A tryptophan sits in a loop of the DUF4237 domain-containing protein from Nakamurella antarctica, flanked by a proline and a phenylalanine. That loop and its surroundings are the target site for an antibody Fv.

Target sequence: MFMFRKTKTSSSQFDRLGEDTGRFFYPKGEQLRMRSLPPDAASRPYRTYESTDAPLPEGYSLAQSVIAPWFAQPGGGTQFMVIGPEGYEAQILDLIDAGYLRHV

Starting design: VH: EVQLVESGGGLVQPGGSLRLSCAASGFRSFPYFDHWVRQAPGKGLEWVAGILADEGWLYYADSVKGRFTISADTSKNTAYLQMNSLRAEDTAVYYCARQNFLVNSGLEYWGQGTLVTVSS VL: DIQMTQSPSSLSASVGDRVTITCRASQDILNALAWYQQKPGKAPKLLISWASSLQSGVPSRFSGSGSGTDFTLTISSLQPEDFATYYCQQSYSESLTFGQGTKVEIK

The two are predicted to dock like this:
């Protein structure tokens, strides 16, 4: 399984099951079984985002990958991960604070 | 250059407690899944627990649920295993391991192991 | 939990032999399977991820195959450094499980 660092995504709208303090987000509406999420994911807050014309913060990038099988789910969906500068614990919130993403 | 170092093993009586630590160094900033795997003397490998602290995902083997607690301090790049209500069958070398779960189905980095002996 | 059953439990072989170790999962795990080598007194070493993907630095005489429930590790020509215990491990469920191990000994 190979990840690519990117400054743009293949989608402009995204969602996740979890707080903005996480690192992973998905194309909006991607089927849950394709995300290989843990069983308790359904009890987590549903968040939705859209990308803007703002650039990523300096030193940040996004990794895009095909989701592997896990949690008794087949995977096969697309996921995006926030990557920050070396030594930083990057979060989706960082992208929101910089204006790259916004809640919708 | 990457390194995992376990500590906190030792001799403890049944019913006692120990806390293991796994200090990571040389790793790039990345959300690794941290695992504990144990091996009883002369036996095979047994997964114990795993944590992805960034997402709040914590999972345990049935044999340790309710007795062991995994945690992490990401600011110290350290994972912990709090072991309570220890039993003789918990005697093992305890390894910590790290998984880049986006790339590998297995655990690519391992520490040297720390011995836990539960005996009266 | 998903049970992983290795066969054989042990085997004796000579340098140059082709060695085949099998691993069966109690349910379909797709390709979520890893293989490890462990020598006495050492931590396990990851050889193969995703059933067939060789880890960097692992010699090409090691190969993995299979999907679903039946998996195989093959050493095409056994070398002196390959005498060790081998484990399979599934990562399909949240509870990782290992096979019981296969000890490869010198004949």
């Amino acid at each position: 399984m190979f990840m690519f660092r990117k400054t743009k995504t293949s989608s402009s709208q995204f969602d996740r099951l979890g707080e903005d303090t996480g690192r992973f987000f998905y194309p909006k509406g991607e089927q849950l079984r394709m995300r290989s999420l843990p069983p308790d994911a359904a009890s987590r807050p549903y968040r939705t985002y859209e990308s803007t014309d703002a650039p990523l913060p300096e030193g940040y990038s996004l990794a895009q990958s095909v989701i592997a099988p896990w949690f008794a789910q087949p995977g096969g969906g697309t996921q995006f991960m926030v990557i920050g500068p070396e030594g930083y614990e990057a979060q989706i919130l960082d992208l929101i604070d910089a204006g790259y993403l916004r809640h919708v | 250059e990457v390194q995992l170092v376990e500590s906190g093993g030792g001799l403890v009586q049944p019913g006692g407690s120990l806390r293991l630590s796994c200090a990571a160094s040389g790793f790039r900033s990345f959300p690794y899944f941290d695992h504990w795997v144990r091996q009883a003397p002369g036996k095979g490998l047994e997964w114990v627990a795993g944590i992805l602290a960034d997402e709040g995902w914590l999972y345990y083997a049935d044999s340790v649920k309710g007795r062991f607690t995994i945690s992490a301090d990401t600011s110290k790049n350290t994972a912990y295993l709090q072991m309570n209500s220890l039993r003789a069958e918990d005697t093992a070398v305890y390894y910590c391991a790290r998984q880049n779960f986006l790339v590998n189905s297995g655990l690519e980095y391992w520490g040297q192991g720390t011995l836990v002996t539960v005996s009266s | 939990d998903i049970q992983m059953t290795q066969s054989p439990s042990s085997l004796s072989a000579s340098v140059g032999d082709r060695v085949t170790i099998t691993c069966r999962a109690s349910q379909d795990i797709l390709n979520a399977l890893a293989w490890y080598q462990q020598k006495p007194g050492k931590a396990p070493k990851l050889l193969i991820s995703w059933a067939s993907s060789l880890q960097s630095g692992v010699p090409s005489r090691f190969s993995g195959s299979g999907s679903g429930t039946d998996f195989t590790l093959t050493i095409s020509s056994l070398q002196p450094e390959d005498f060790a215990t081998y484990y399979c491990q599934q990562s399909y469920s949240e509870s990782l499980t290992f096979g019981q191990g296969t000890k490869v000994e010198i004949k």

Nothing here was measured: every structure and every effect on binding is a computational prediction. Antibody residues are marked HC (heavy chain) or LC (light chain) and numbered sequentially along each chain; unmarked residues belong to the target. Each variant is compared with its parent, the best design so far.

## Variant 1: HC P31E + E55D

Problem: HC Pro31 rests against Arg23, Phe24 and Met81. HC Glu55 forms a salt bridge with Arg16, touches Phe24 and hydrogen-bonds with Arg23 and Arg44. What does HC P31E + E55D do?

Solution: Predicted binding is reduced, and no reliable complex emerges. Aspartate may fall short of Arg16, or glutamate may suit the hydrophobic patch poorly. The parent stays.

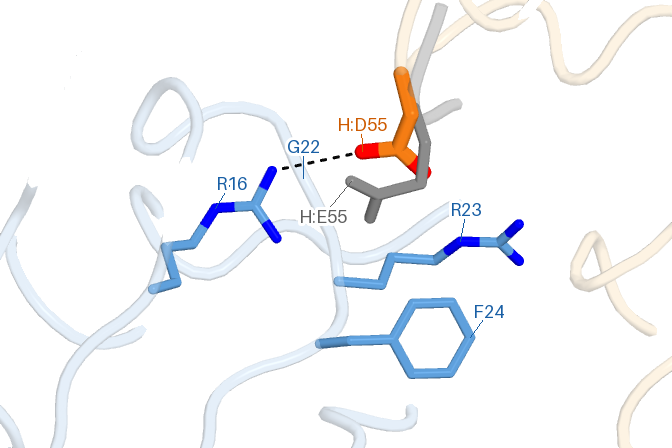
HC E55D near Arg16, Arg23 and Phe24, with the old side chain gray, the new one orange and target residues blue. In every panel, a dashed line is a polar contact in that particular model; only those that persist from model to model count as bonds in the text.

## Variant 2: HC L102I

Problem: HC Leu102, in CDR-H3, lies against Phe24 and Met81. Does moving its branch point with L102I matter?

Solution: Predicted binding is essentially unchanged, so leucine stays. Isoleucine loses Met81 but keeps Phe24, which may be enough.

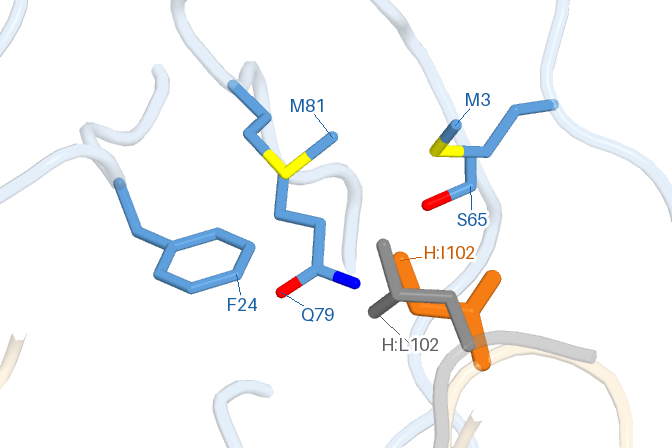
HC L102I beside Phe24, Gln79 and Met81.

## Variant 3: HC F101Y + LC Y92F

Problem: HC Phe101 contacts Phe24 and Trp70. LC Tyr92 lies along Pro69, Ala72 and Gln73, hydrogen-bonding to that loop's backbone. What if HC F101Y + LC Y92F adds one hydroxyl and removes another?

Solution: The variant ranks far higher and becomes the parent. HC Tyr101 keeps the aromatic contacts and hydrogen-bonds to Gln79 and, through its backbone, Trp70. LC Phe92 loses a bond to Ala72 but retains the backbone pairing with Phe71 and Ala72. HC Phe33, HC Gln99 and HC Asn104 also gain loop contacts. The new hydrogen bonds plausibly help, though the mutations arrive together.

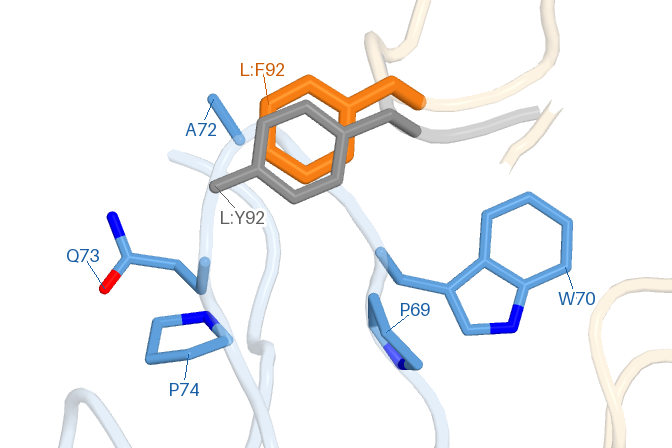
LC Y92F beside Pro69, Ala72 and Gln73.

## Variant 4: HC E55P + LC S91R

Problem: HC Glu55 bonds to Arg16, Arg44 and the backbone of Arg23 and Phe24, while LC Ser91 only grazes Trp70. How does HC E55P + LC S91R fare?

Solution: Predicted binding is much weaker. The proline merely brushes Arg44, the arginine skims Pro69 and Trp70, and HC Asp54 loses its salt bridge to Arg23. Dismantling this polar network is a likely cause.

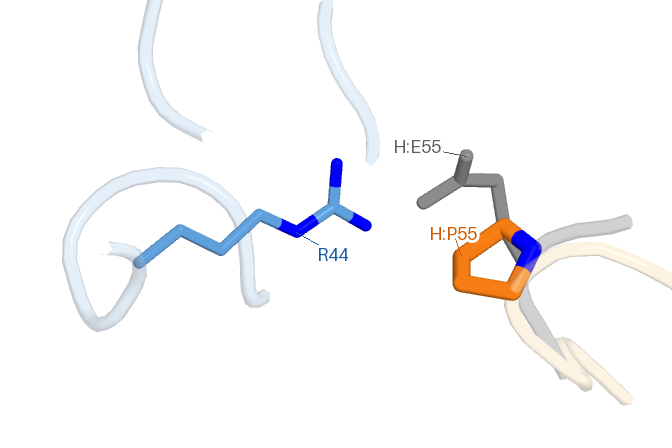
HC E55P near Arg44, with the old binder laid onto the new pose.

## Variant 5: HC L52I + E55P

Problem: HC Leu52 has no lasting target contact, unlike HC Glu55 among its arginines. What happens with HC L52I + E55P?

Solution: It ranks far lower, with no dependable placement on the target. Suspicion falls on the recurring proline, which has neither a charge nor a backbone NH, although it is not tested alone.

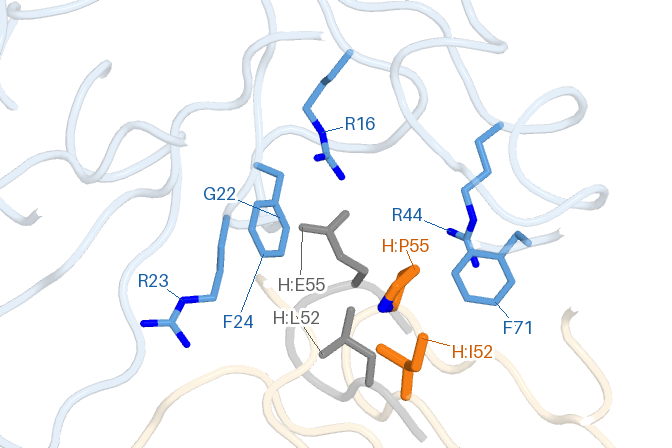
HC L52I + E55P with Arg16, Arg23, Arg44 and Phe71.

## Variant 6: HC F33R

Problem: HC Phe33, in CDR-H1, nestles against Trp70 and Phe71. Arginine can also stack on rings, so how does F33R compare?

Solution: Predicted binding is sharply reduced. Arginine keeps Trp70 but loses Phe71, and HC Gln99 slips off Trp70. This aromatic pair probably prefers a neutral ring to a partly buried charge.

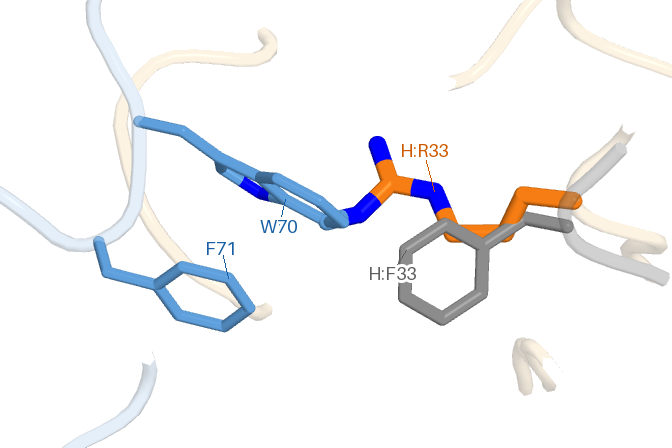
HC F33R beside Trp70 and Phe71.

## Variant 7: HC F30W + Q99E

Problem: HC Phe30 hardly reaches Arg23, and HC Gln99 leans on Trp70. What comes of HC F30W + Q99E?

Solution: The design ranks far lower, and its docking is uncertain. Extra bulk or a charge beside Trp70 could be responsible, but there are no trustworthy contacts to tell us.

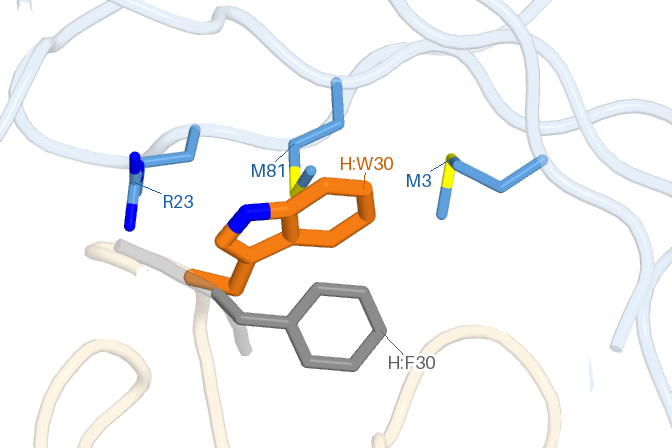
HC F30W near Met3, Arg23 and Met81.

## Variant 8: HC Q99K + N104T

Problem: HC Gln99 and HC Asn104 both touch Trp70, and the asparagine hydrogen-bonds to the Pro69 backbone. What does replacing both amides through Q99K + N104T do?

Solution: Predicted binding is weaker. Neither newcomer holds a steady contact, and HC Phe33 loses Phe71, suggesting that the original pair fits this loop better.

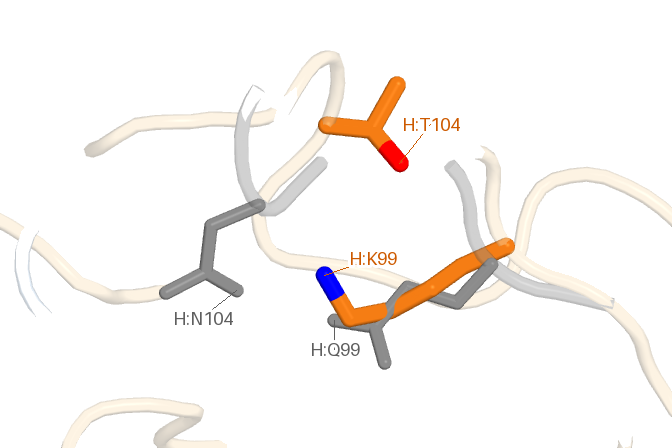
HC Q99K + N104T, with the old binder laid onto the new pose and no target residue close enough to draw.

## Variant 9: HC Y101L

Problem: HC Tyr101 spans Phe24 and Trp70 and hydrogen-bonds with Trp70 and Gln79. How does an aliphatic replacement, Y101L, perform?

Solution: It ranks far below the parent. Leucine still touches both rings but makes neither hydrogen bond, so hydrophobic contact alone appears insufficient here.

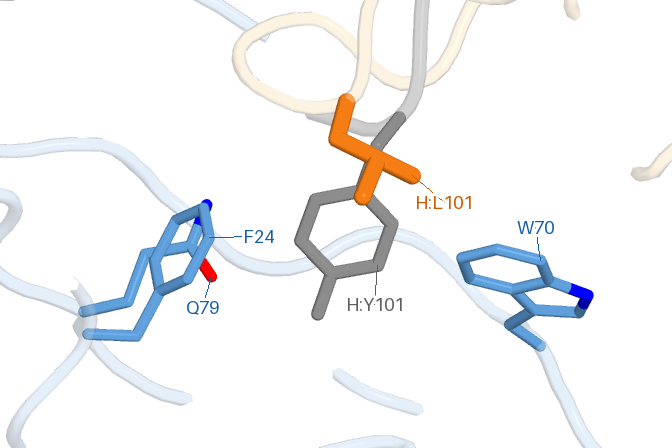
HC Y101L among Phe24, Trp70 and Gln79.

## Variant 10: HC Y59H + N104S

Problem: HC Tyr59 contacts Pro38 and Phe71, while HC Asn104 engages Pro69 and Trp70. What if Y59H + N104S shrinks both?

Solution: Predicted binding is greatly reduced, leaving no convincing pose. Serine may be too short to reach the Pro69 backbone, though the histidine's share is unknown.

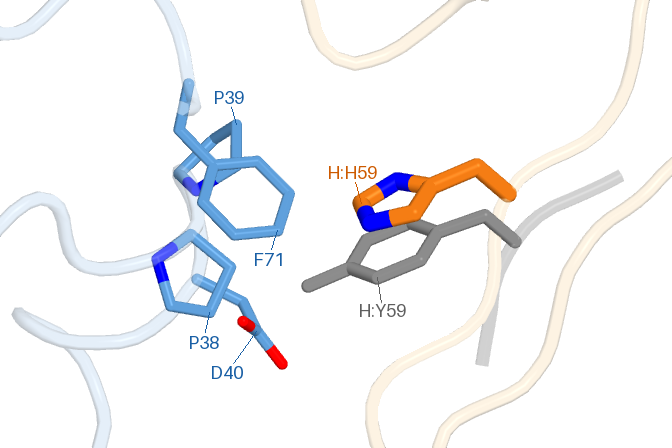
HC Y59H near Pro38, Pro39 and Phe71.

## Variant 11: HC L102I

Problem: In the current parent, HC Leu102 touches Met1, Phe24 and Met81. What does L102I do in this setting?

Solution: Predicted binding is improved, and the mutation is carried forward. Isoleucine keeps Phe24 and trades the methionines for Phe2, which does not obviously explain the gain. Since the same mutation was neutral earlier, its effect may depend on its new neighbor, HC Tyr101.

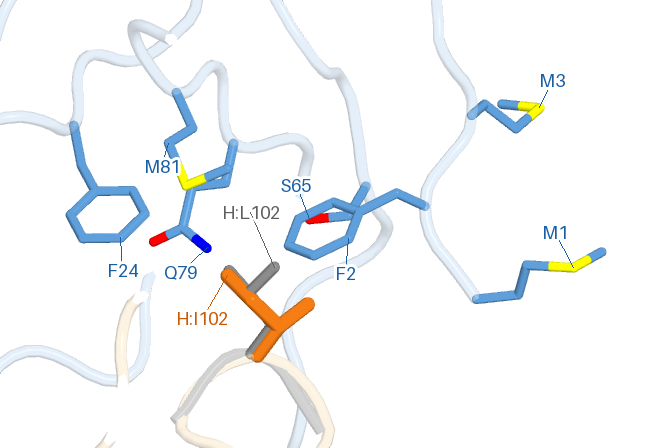
HC L102I with Met1, Phe2, Phe24 and Met81.

## Variant 12: HC Y59S + Y101L

Problem: HC Tyr59 meets Pro38 and Phe71, and HC Tyr101 links Phe24, Trp70 and Gln79. Where does HC Y59S + Y101L rank?

Solution: Far lower, without a well-defined complex. HC Y101L was already costly alone and could account for much of the drop.

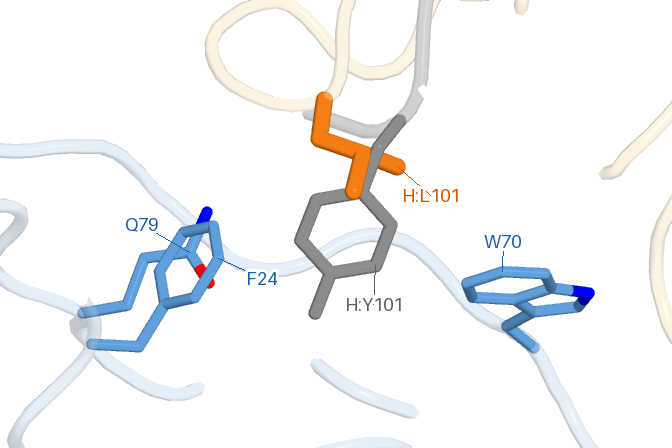
HC Y101L beside Phe24, Trp70 and Gln79.

## Variant 13: LC L96F

Problem: LC Leu96, in CDR-L3, makes no consistent contact with the target. What does the larger ring of L96F bring?

Solution: Much weaker predicted binding. The phenylalanine reaches Trp70, but HC Tyr101 loses its hydrogen bonds to Trp70 and Gln79. The added contact seems to disturb a more valuable arrangement.

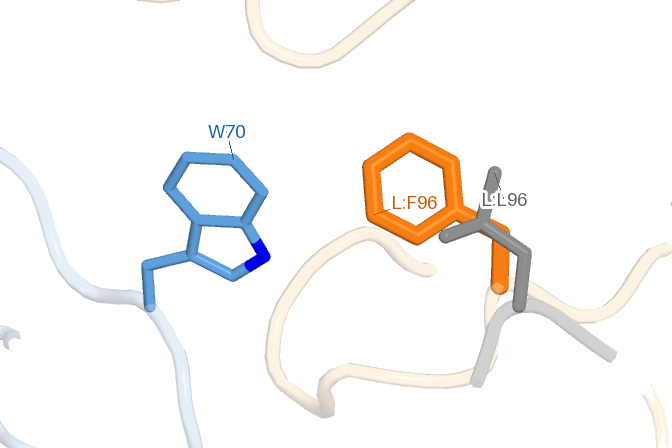
LC L96F beside Trp70.

## Variant 14: HC I102T + LC F92A

Problem: HC Ile102 touches Phe2 and Phe24. LC Phe92 covers Pro69, Ala72 and Gln73 while pairing with the loop's backbone. What follows from HC I102T + LC F92A?

Solution: The variant ranks far lower and cannot be placed with confidence. Both mutations remove hydrophobic surface, so either could be to blame.

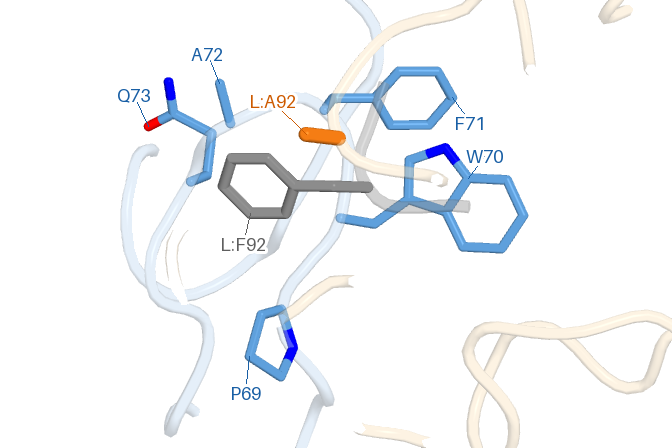
LC F92A near Pro69, Phe71, Ala72 and Gln73.

## Variant 15: HC Y59V + LC A32V

Problem: HC Tyr59 sits against Pro38 and Phe71, whereas LC Ala32 has no stable contact. How does HC Y59V + LC A32V fare?

Solution: Predicted binding is stronger, and both mutations are kept. HC Val59 only grazes Phe71, while LC Val32 now meets Pro69. That new hydrophobic contact may outweigh the lost ring, though neither mutation is isolated.

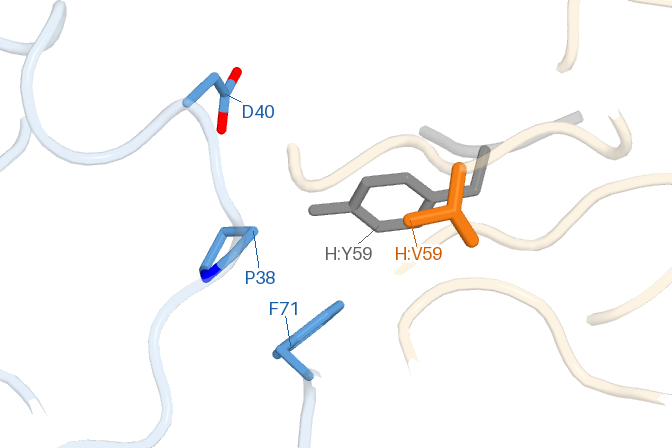
HC Y59V near Pro38, Asp40 and Phe71.

## What the target wants

The best design is variant 15, which carries HC Y59V + F101Y + L102I and LC A32V + Y92F. It ranks far above the start, with a confidently predicted interface.

Final design: VH: EVQLVESGGGLVQPGGSLRLSCAASGFRSFPYFDHWVRQAPGKGLEWVAGILADEGWLVYADSVKGRFTISADTSKNTAYLQMNSLRAEDTAVYYCARQNYIVNSGLEYWGQGTLVTVSS VL: DIQMTQSPSSLSASVGDRVTITCRASQDILNVLAWYQQKPGKAPKLLISWASSLQSGVPSRFSGSGSGTDFTLTISSLQPEDFATYYCQQSFSESLTFGQGTKVEIK

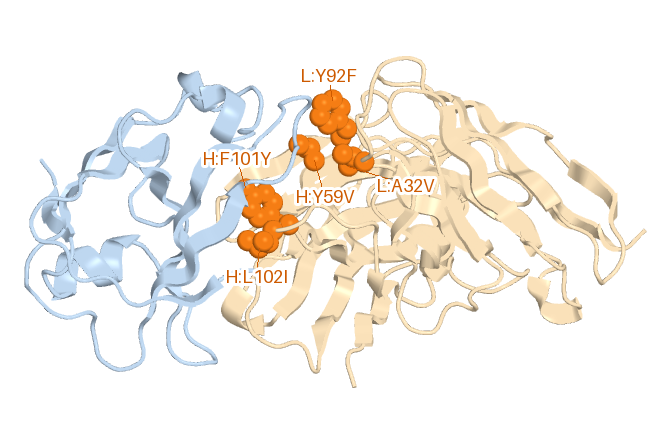
The whole final complex, with the target pale blue, the binder pale orange and side chains that differ from the start as orange spheres.

The predictions favor a binder that surrounds the Trp70 loop and reaches across to Phe24. At the center is a tyrosine at HC 101, combining aromatic packing with hydrogen bonds to Trp70 and Gln79. Phenylalanines suit HC 33 and LC 92, isoleucine suits HC 102 in this background, and neutral amides appear to suit HC 99 and HC 104. Toward Arg16 and Arg23, the favored designs keep the acidic pair HC Glu55 and HC Asp54. HC 59 can do without its ring, at least as a valine paired with LC Val32.

The predictions argue against new charges beside Trp70, shortening HC Glu55 or replacing it with proline, and trimming HC 102 and LC 92 together. They also disfavor extra bulk, as at LC 96, that gains a contact at the expense of HC Tyr101's hydrogen bonds.